Q: The target is the thioesterase domain-containing protein from Microthrix.
Target sequence: MTFTGIPNPTDFAALPSEATEKWGTFPGHMGGANFAQLVGLQLEEVRADYARMRVPWRPEIRQPAGMMHGGALATLVDTVVVPAIACAYEQVPVMLTLNLSLSYLGGILDSDAIAHGWVTRRGRSIVFCEAVVADESGNLAVRGTLTYKVSTPRPTN
Starting binder: PRYRIVVNEIPLLGGRVMLVAQILRFNDDGTIVSVARAKVEAPKADADSDPRIVRNLVADAIRRLRAQ

Here is the predicted structure of the unmutated complex.
């Protein structure tokens, strides 16, 4: 963990090669339009219990004062933990956000947003995560805590 | 390591799009890392019909990788 609270990715284990292939196009590999793609989220790094994603800056995601909209940042935080959680499972589990708590510490102006998400505690069906968002200069913008429910997908009849 | 180039399209106002090219490195140890990226804005119609836009964008991403 750096002094800014951004984790060091090398503290997280690598994934098996076969598990990593599908993440290369996340969130786009979901087979069509989805909210994360609409916001423009791009995967940058995946390890066991860790991921990093980016949202490119553009005027369309501004809030009225000209900074990146807090909703885009919330989407980034909620999405970045998905590969961090899911890669521990042989099959991608059904994942449901139970809690998303954010502290907006600073604005992002004329910069991409970069999120780091990691698992802090993994229970049988409840997974706790943290995330941070910084701009391209490393200025901290958001801290987040998340709780997810994970469950095995139901068999098809 | 293996490399994959991914081009994503992000909608903009006014019939425009942002195209982003990423070069992803799939390391032998199983990690995935974005090692270069480039972006361009264009009218949607041009992005759909003019292959030079994507070609030049990918070339830009490769140029940035080699400059590292």
């Amino acid at each position: 963990m750096t002094f800014t609270g951004i984790p060091n990715p090398t503290d997280f284990a690598a994934l098996p090669s076969e598990a990593t292939e599908k993440w290369g196009t996340f969130p786009g590999h979901m087979g069509g339009a989805n909210f994360a793609q609409l916001v423009g989220l791009q995967l940058e790094e995946v390890r066991a219990d860790y991921a990093r994603m980016r949202v490119p800056w553009r005027p369309e995601i501004r809030q009225p004062a000209g900074m990146m909209h807090g909703g885009a940042l919330a989407t980034l935080v909620d999405t970045v933990v998905v590969p961090a959680i899911a890669c521990a499972y042989e099959q991608v589990p059904v994942m449901l956000t139970l809690n998303l708590s954010l502290s907006y510490l600073g604005g992002i102006l004329d910069s991409d947003a970069i999120a780091h998400g990691w698992v802090t505690r993994r229970g049988r069906s409840i997974v706790f995560c943290e995330a941070v968002v910084a701009d391209e200069s490393g200025n901290l913008a958001v801290r987040g805590t998340l709780t997810y429910k994970v469950s095995t997908p139901r068999p098809t009849n | 390591p293996r490399y994959r180039i991914v081009v994503n399209e992000i909608p903009l106002l006014g019939g425009r799009v942002m195209l982003v090219a990423q070069i992803l490195r799939f390391n032998d140890d199983g990690t995935i890392v974005s090692v270069a990226r480039a972006k361009v804005e264009a009218p949607k119609a041009d992005a759909d019909s003019d292959p030079r836009i994507v070609r030049n964008l990918v070339a830009d991403a490769i140029r940035r990788l080699r400059a590292q």
Structures and outcomes here are both computed, so every change in binding is predicted, not measured. The first step is S34F, in strand 3 of the binder. Does S34F compromise recognition of the target?

A: Yes, recognition is predicted to be badly compromised. In the starting design, Ser34 pairs backbone to backbone with the target's Glu44 and its side chain rests against the same residue. With Phe34, the model cannot place the residue reliably. Serine is small and phenylalanine is bulky, so crowding beside Glu44 is a plausible cause. The starting design remains the current lead.

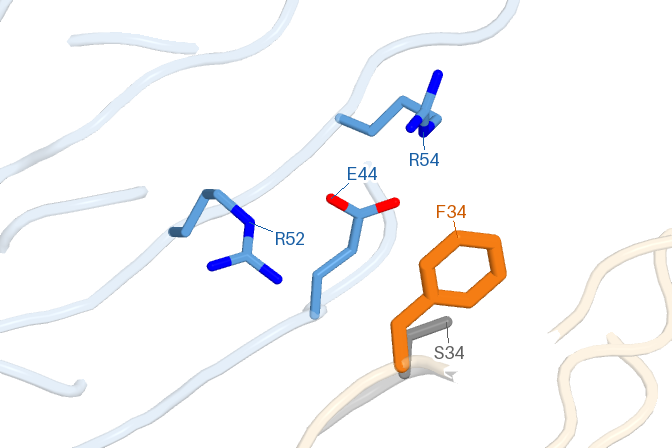
S34F in close-up, with the old side chain in gray, the new one in orange and the target's Glu44, Arg52 and Arg54 in blue. In every panel, a dashed line is a polar contact in that particular model; the text goes by what most predictions agree on, which may be fewer bonds.

Q: The next step is N8T, in strand 1. Is the N8T variant worse at binding the target than the current lead?

A: No, it is predicted to be equivalent. Asn8 makes only marginal contact with the target's Gln42, and Thr8 does the same. Swapping one modest polar side chain for another probably changes little where so little is touched. The mutation is not carried forward, so the lead keeps Asn8.

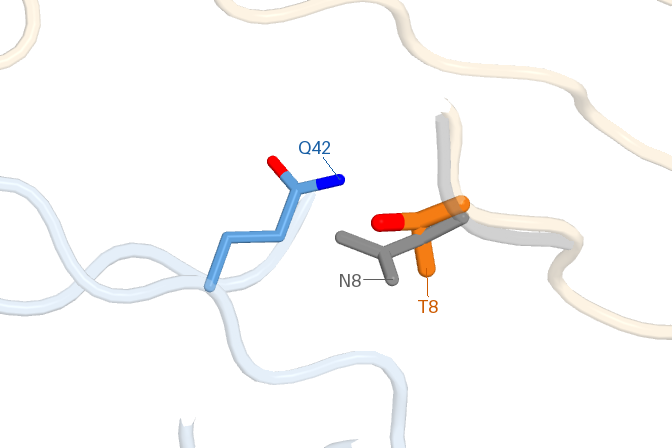
N8T in close-up, with the target's Gln42.

Q: Strand 1 also holds Ile10. Following I10F, how does the binder compare with the current lead in its binding to the target?

A: It is predicted to bind worse. Ile10 lies against the target's Gly40, Pro56 and Arg58, a mostly nonpolar patch. Phe10 is still hydrophobic, but its position cannot be predicted with confidence. The larger aromatic ring may simply not fit the space that isoleucine fills. Ile10 stays.

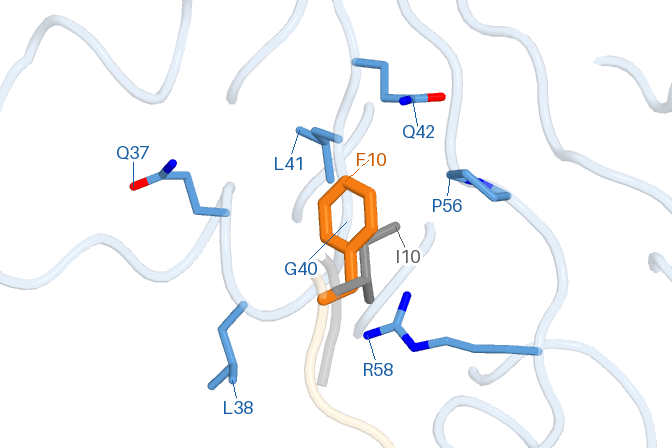
I10F in close-up, with the target's Gln37, Leu38, Gly40, Leu41, Gln42, Pro56 and Arg58.

Q: Now two mutations come together: L13F in strand 1 and T31S in strand 3. Do they compromise recognition of the target?

A: No, recognition is predicted to improve. Leu13 touches the target's Glu60 and bonds to it through its own backbone, and Phe13 keeps both contacts. Thr31 touches Ala14 and Arg47 of the target, while Ser31 keeps only Arg47. The listed contacts therefore don't explain the gain, and the pair can't be separated to say which mutation matters. Both are carried forward in the new lead.

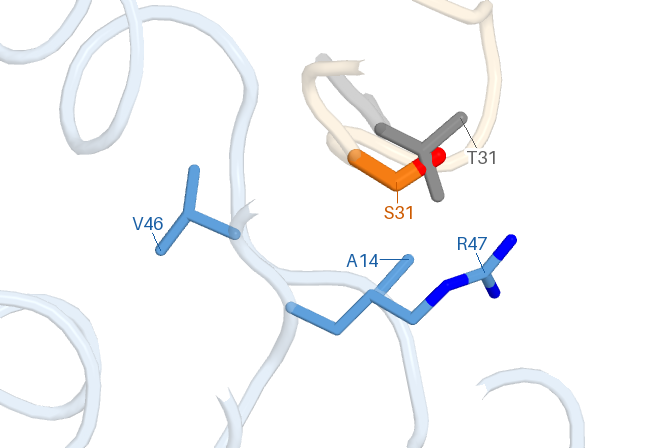
T31S in close-up, with the target's Ala14, Val46 and Arg47.

Q: Another pair follows: Q22D in strand 2 and S34G in strand 3. Is this double variant worse at binding the target than the current lead?

A: Yes, it is predicted to be far worse. In the lead, the side chain of Gln22 hydrogen-bonds to the backbone of the target's Leu43, and Ser34 pairs with Glu44. Neither Asp22 nor Gly34 has a dependable predicted position. Asp22 brings a negative charge close to acidic Glu44, which may contribute, but the two mutations were not tested apart. Neither is kept.

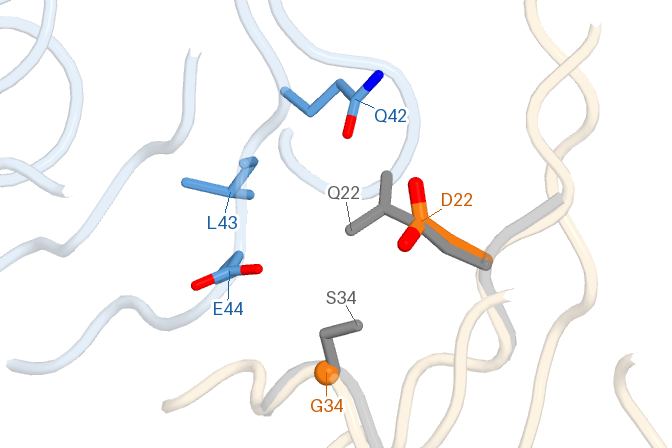
Q22D and S34G in close-up, with the variant laid onto the earlier design's pose and the target's Gln42, Leu43 and Glu44.

Q: Leu24, in strand 2, is changed next. Following L24Y, how does the binder compare with the current lead in its binding to the target?

A: It is predicted to bind better. Leu24 touches only Gly24 of the target. Tyr24 keeps that contact, also reaches Leu43, and adds a side-chain hydrogen bond to Leu43's backbone. Tyrosine offers both an aromatic ring and a polar hydroxyl, which probably suits this spot better than a purely greasy side chain. L24Y is carried forward.

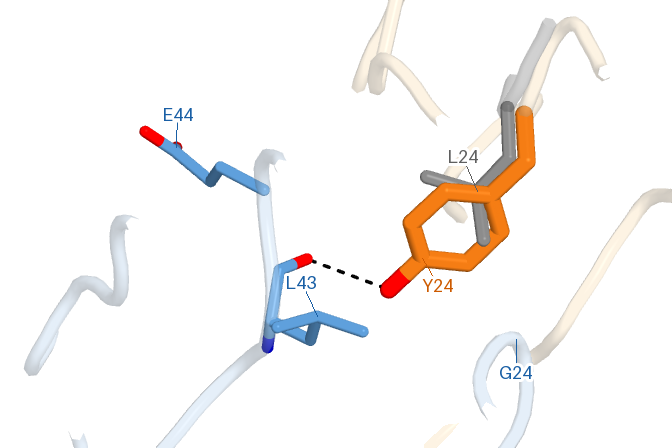
L24Y in close-up, with the target's Gly24, Leu43 and Glu44.

Q: The next step returns to position 10 with a polar residue. Does I10N compromise recognition of the target?

A: Yes, recognition is predicted to be severely compromised. Ile10 again covers the target's Gly40, Pro56 and Arg58, and no reliable placement emerges for Asn10. A polar amide is likely a poor replacement for a hydrophobic side chain on this patch. The predicted loss is larger than with I10F, and the lead keeps Ile10.

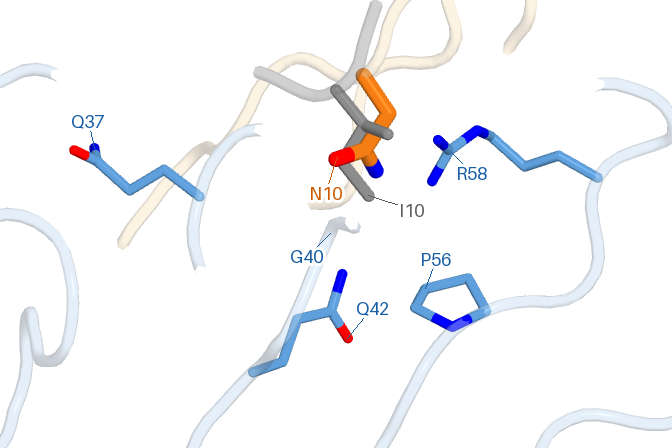
I10N in close-up, with the target's Gln37, Gly40, Gln42, Pro56 and Arg58.

Q: Asp29 sits in the loop before strand 3. Is the D29I variant worse at binding the target than the current lead?

A: Yes, it is predicted to be worse. Asp29 forms a salt bridge with the target's Arg47 and rests against Ala14. Ile29 makes only glancing contact with Ala14, Leu15 and Pro16, although the binder's Ile32 gains contact with Val46. Isoleucine has no charge to offer Arg47, which is the likely cost. Asp29 stays.

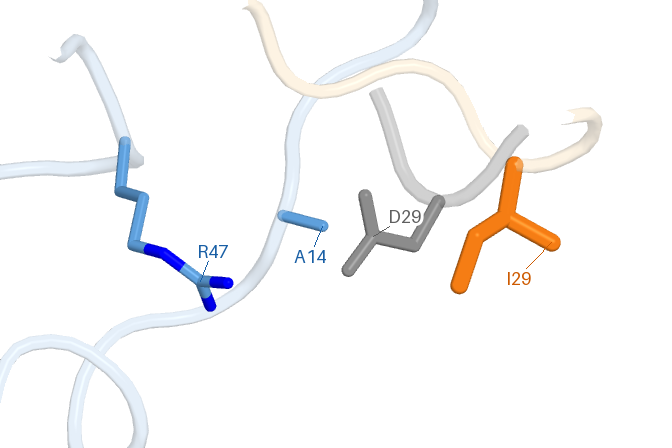
D29I in close-up, with the target's Ala14 and Arg47.

Q: Position 22 now takes a positive charge. Following Q22R, how does the binder compare with the current lead in its binding to the target?

A: It is predicted to bind worse, despite making more contacts. Gln22's bond to the backbone of Leu43 is lost. Arg22 instead hydrogen-bonds to the target's Gln42 and forms a salt bridge with Glu44, but it also sits near the target's Arg54, and the binder's Arg37 loses its hydrogen bond to Gln42. Repulsion between like charges may help explain the result. Gln22 is retained.

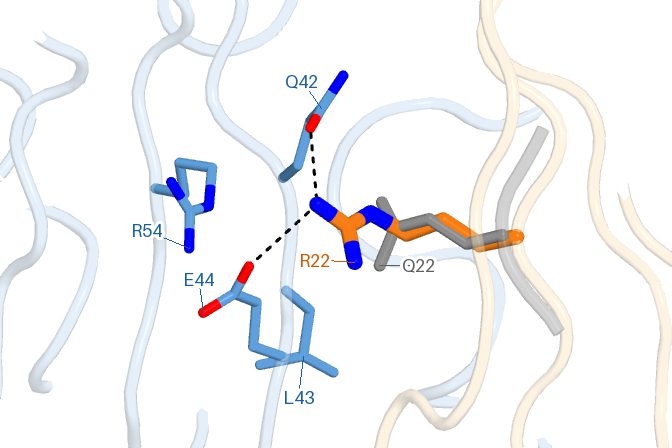
Q22R in close-up, with the target's Gln42, Leu43, Glu44 and Arg54.

Q: Ser34 is tested again. Does S34N compromise recognition of the target?

A: Yes, recognition is predicted to be compromised. Yet Asn34 keeps both of serine's contacts with the target's Glu44, the backbone pairing and the side-chain touch, and the binder's Gln22 even gains contact with Gln42. The contacts don't account for the loss. Ser34 remains in the lead.

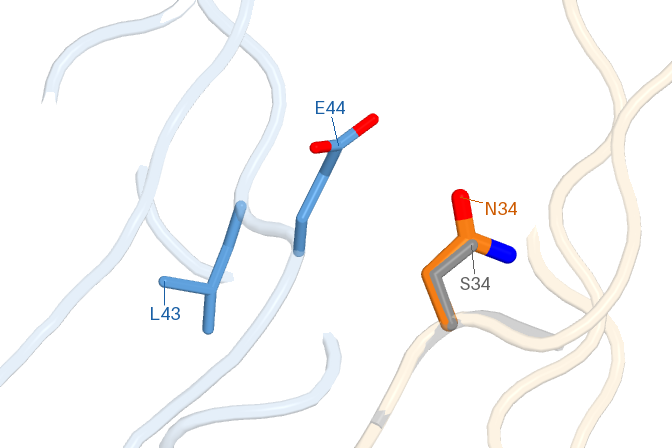
S34N in close-up, with the target's Leu43 and Glu44.

Q: Ile32, in strand 3, gives way to its isomer. Is the I32L variant worse at binding the target than the current lead?

A: No, it is predicted to be better. Ile32 touches the target's Thr20 and pairs through its backbone with Val46. Leu32 keeps both contacts and adds Trp23. Elsewhere, the binder's Phe26 gains Thr20, and Asp29 gains backbone pairing with Leu15. Leucine is the same size and just as hydrophobic, so its different branching may suit the surface better. I32L is carried forward.

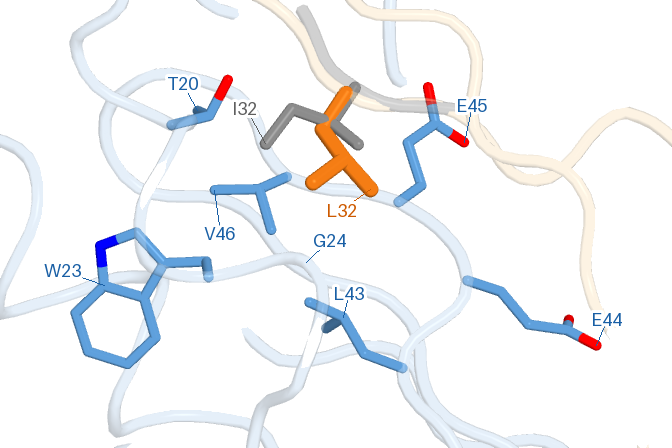
I32L in close-up, with the target's Thr20, Trp23, Gly24, Leu43, Glu44, Glu45 and Val46.

Q: Arg4 lies in strand 1. Following R4N, how does the binder compare with the current lead in its binding to the target?

A: It is predicted to bind worse. Arg4 holds the target's Glu21 twice, through a salt bridge and a side-chain hydrogen bond to its backbone. Asn4 has no lasting contact with the target. Asparagine is shorter and uncharged, so it probably can't replace that grip on an acidic residue. Arg4 stays.

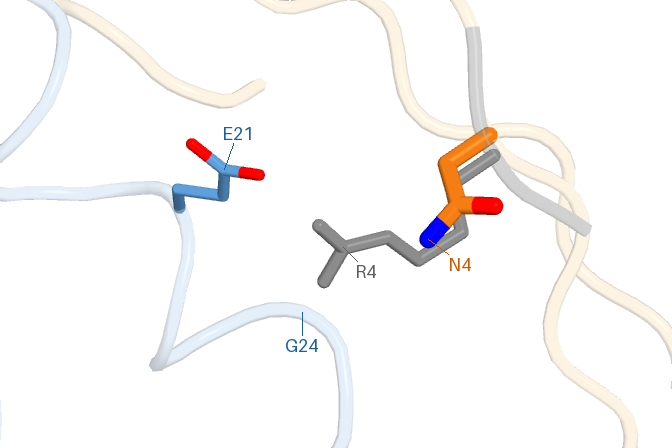
R4N in close-up, with the target's Glu21 and Gly24.

Q: The newly placed Leu32 is itself changed. Does L32K compromise recognition of the target?

A: Yes, recognition is predicted to be badly compromised. Leu32 covers the target's Thr20 and Trp23 and pairs with Val46, whereas Lys32 can't be positioned with any confidence. A charged side chain is likely costly where a hydrophobic one was sheltered against the target. Leu32 is kept.

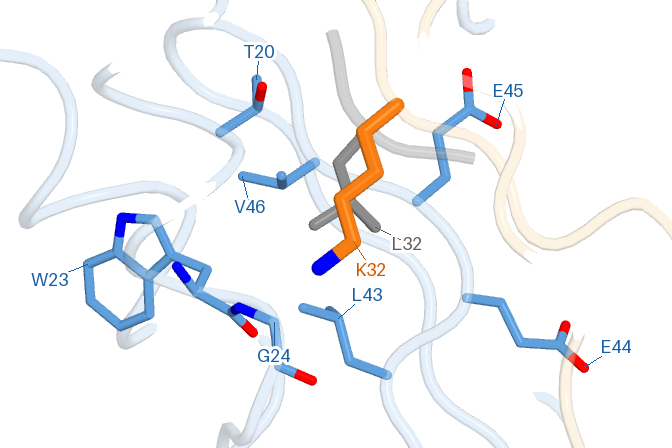
L32K in close-up, with the target's Thr20, Trp23, Gly24, Leu43, Glu44, Glu45 and Val46.

Q: Two tyrosines arrive together: Q22Y in strand 2 and R37Y in strand 3. Is this double variant worse at binding the target than the current lead?

A: Yes, it is predicted to be far worse. Tyr22 touches the target's Gln42 and Glu44 and hydrogen-bonds to Glu44, but gives up Gln22's bond to Leu43. Tyr37 still lies against Arg54, and a hydrogen bond to Asp112 replaces Arg37's salt bridge. Some contacts appear elsewhere, while the binder's Val6, Phe26 and Leu32 each lose one. Losing the positive charge opposite Asp112 may hurt, but the two mutations can't be told apart. Neither is kept.

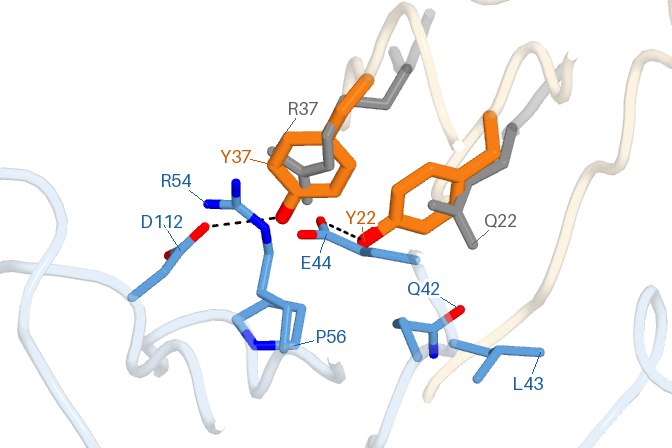
Q22Y and R37Y in close-up, with the target's Gln42, Leu43, Glu44, Arg54, Pro56 and Asp112.

Q: Position 32 now takes an aromatic ring. Following L32F, how does the binder compare with the current lead in its binding to the target?

A: It is predicted to bind far worse. Phe32 touches more of the target (Thr20, Gly24, Leu43, Glu45 and Val46) but loses Trp23 and the backbone pairing with Val46. Around it, the binder's Tyr24 loses contact with Leu43, and Asp29 loses both its pairing with Leu15 and its salt bridge with Arg47. The bulkier ring probably disturbs its neighbors. Leu32 stays.

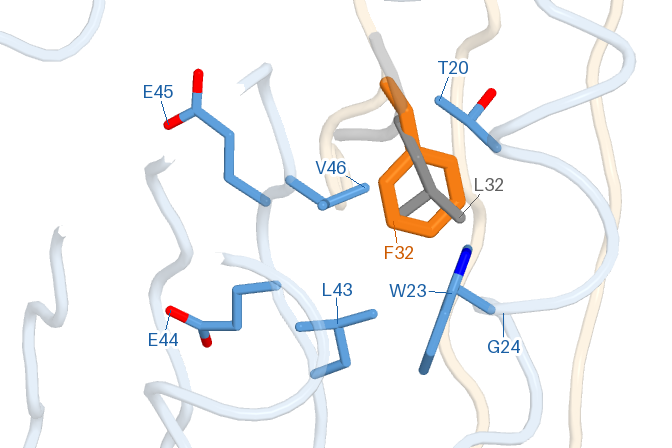
L32F in close-up, with the target's Thr20, Trp23, Gly24, Leu43, Glu44, Glu45 and Val46.

Q: Gln22 is replaced by a small hydrophobic residue. Does Q22V compromise recognition of the target?

A: Yes, recognition is predicted to be severely compromised. Gln22's hydrogen bond to the backbone of Leu43 disappears, and Val22 merely grazes the target's Gln42. Valine's side chain can't form hydrogen bonds, which fits the loss. The lead keeps Gln22.

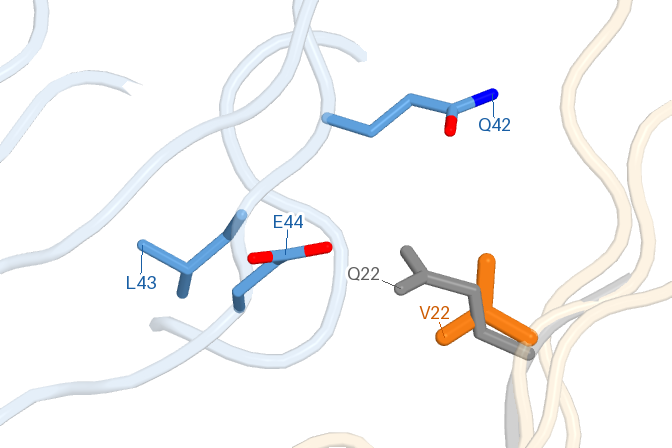
Q22V in close-up, with the target's Gln42, Leu43 and Glu44.

Q: Four mutations come at once: R25E in strand 2, V33L in strand 3, A45K in helix 1 and A61V in helix 2. Is this variant worse at binding the target than the current lead?

A: No, it is predicted to be better. Positions 25, 45 and 61 have no steady contact with the target before or after, and Leu33 touches Glu45 just as Val33 did. Elsewhere, the binder's Leu32 gains Val46 and Val6 loses Thr25. These contacts don't explain the gain, and no single mutation can claim it. All four are carried forward.

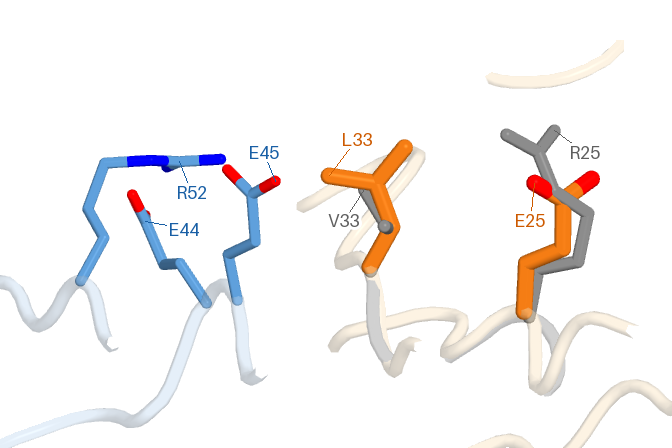
R25E and V33L in close-up, with the target's Glu44, Glu45 and Arg52.

Q: A pair follows: F13R in strand 1, with D29I returning in the loop. After these, how does the binder compare with the current lead in its binding to the target?

A: It is predicted to bind far worse. Phe13 covers the target's Pro59 and Glu60. Arg13 keeps Glu60, including the backbone bond, but loses Pro59 and comes near the target's Arg62. Ile29 touches Ala14 but lacks Asp29's salt bridge with Arg47 and pairing with Leu15. D29I alone was also predicted to be worse, in an earlier lead; how much F13R adds is unclear. Neither is kept.

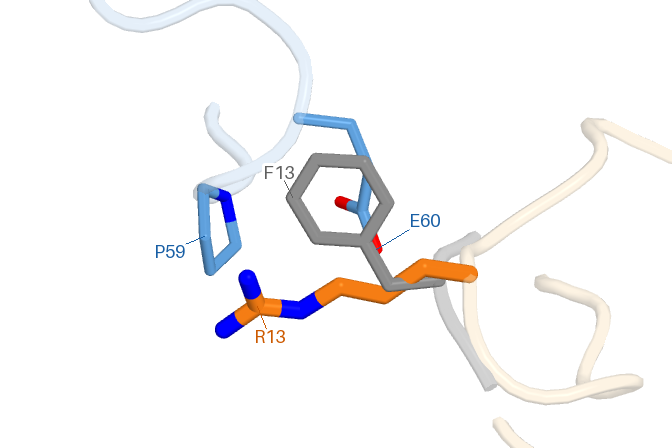
F13R in close-up, with the target's Pro59 and Glu60.

Q: Position 22 is tried with a longer hydrophobic residue. Does Q22M compromise recognition of the target?

A: Yes, recognition is predicted to be badly compromised. Gln22 bonds to the backbone of Leu43, and Met22 has no trustworthy predicted position. Methionine is similar in length to glutamine but lacks its polar amide, so polarity probably matters here more than length. Gln22 remains.

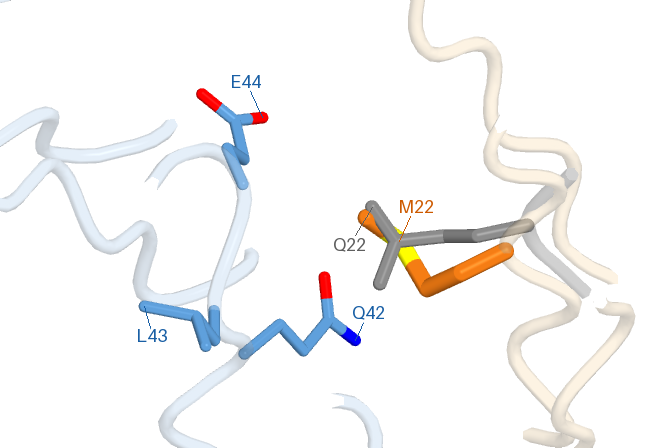
Q22M in close-up, with the target's Gln42, Leu43 and Glu44.

Q: Which design leads at the end, and how does it compare with the start?

A: The lead from the four-mutation step is the overall best, and it is predicted to bind far better than the starting design. It carries L13F, L24Y, R25E, T31S, I32L, V33L, A45K and A61V.
Final binder: PRYRIVVNEIPLFGGRVMLVAQIYEFNDDGSLLSVARAKVEAPKKDADSDPRIVRNLVADVIRRLRAQ

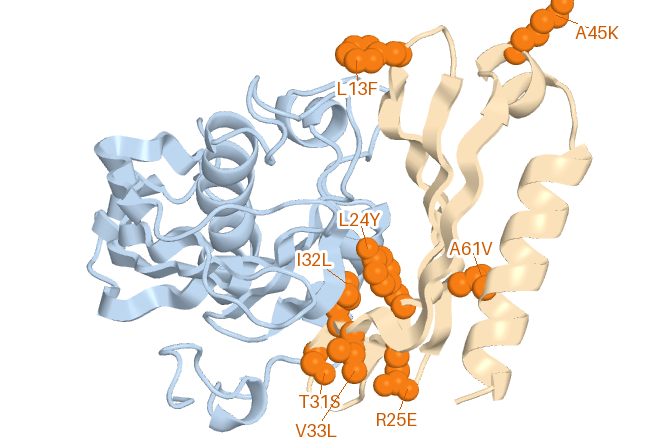
The whole final complex, with the target in pale blue, the binder in pale orange and the side chains that differ from the start as orange spheres.

Q: What, then, does this target want from a binder?

A: The predictions favor a strand-rich surface that mixes hydrophobic contacts with well-placed polar ones. Position 10 favors isoleucine against Gly40, Pro56 and Arg58; phenylalanine and asparagine both fare worse. Position 32 favors leucine near Thr20 and Trp23, ahead of isoleucine and well ahead of phenylalanine or lysine. Position 24 favors tyrosine, which adds contacts with Leu43.

Position 22 favors glutamine, bonded to Leu43's backbone: arginine, valine and methionine are all predicted to be worse, as are aspartate and tyrosine in pairs. Position 34 favors serine beside Glu44, with asparagine worse for no visible reason.

Charges should oppose the target's own: Arg4 facing Glu21 and Asp29 facing Arg47. Arg37 facing Asp112 fits the same pattern, but was only tested alongside a change at 22. Phe13 looks favorable, though it was never tested alone, and the benefit of the four-mutation step can't be assigned to any one change. What to avoid is bulk at 10, 32 and 34, a charge in place of Leu32, and the loss of Gln22's hydrogen bond, even when a replacement makes more contacts.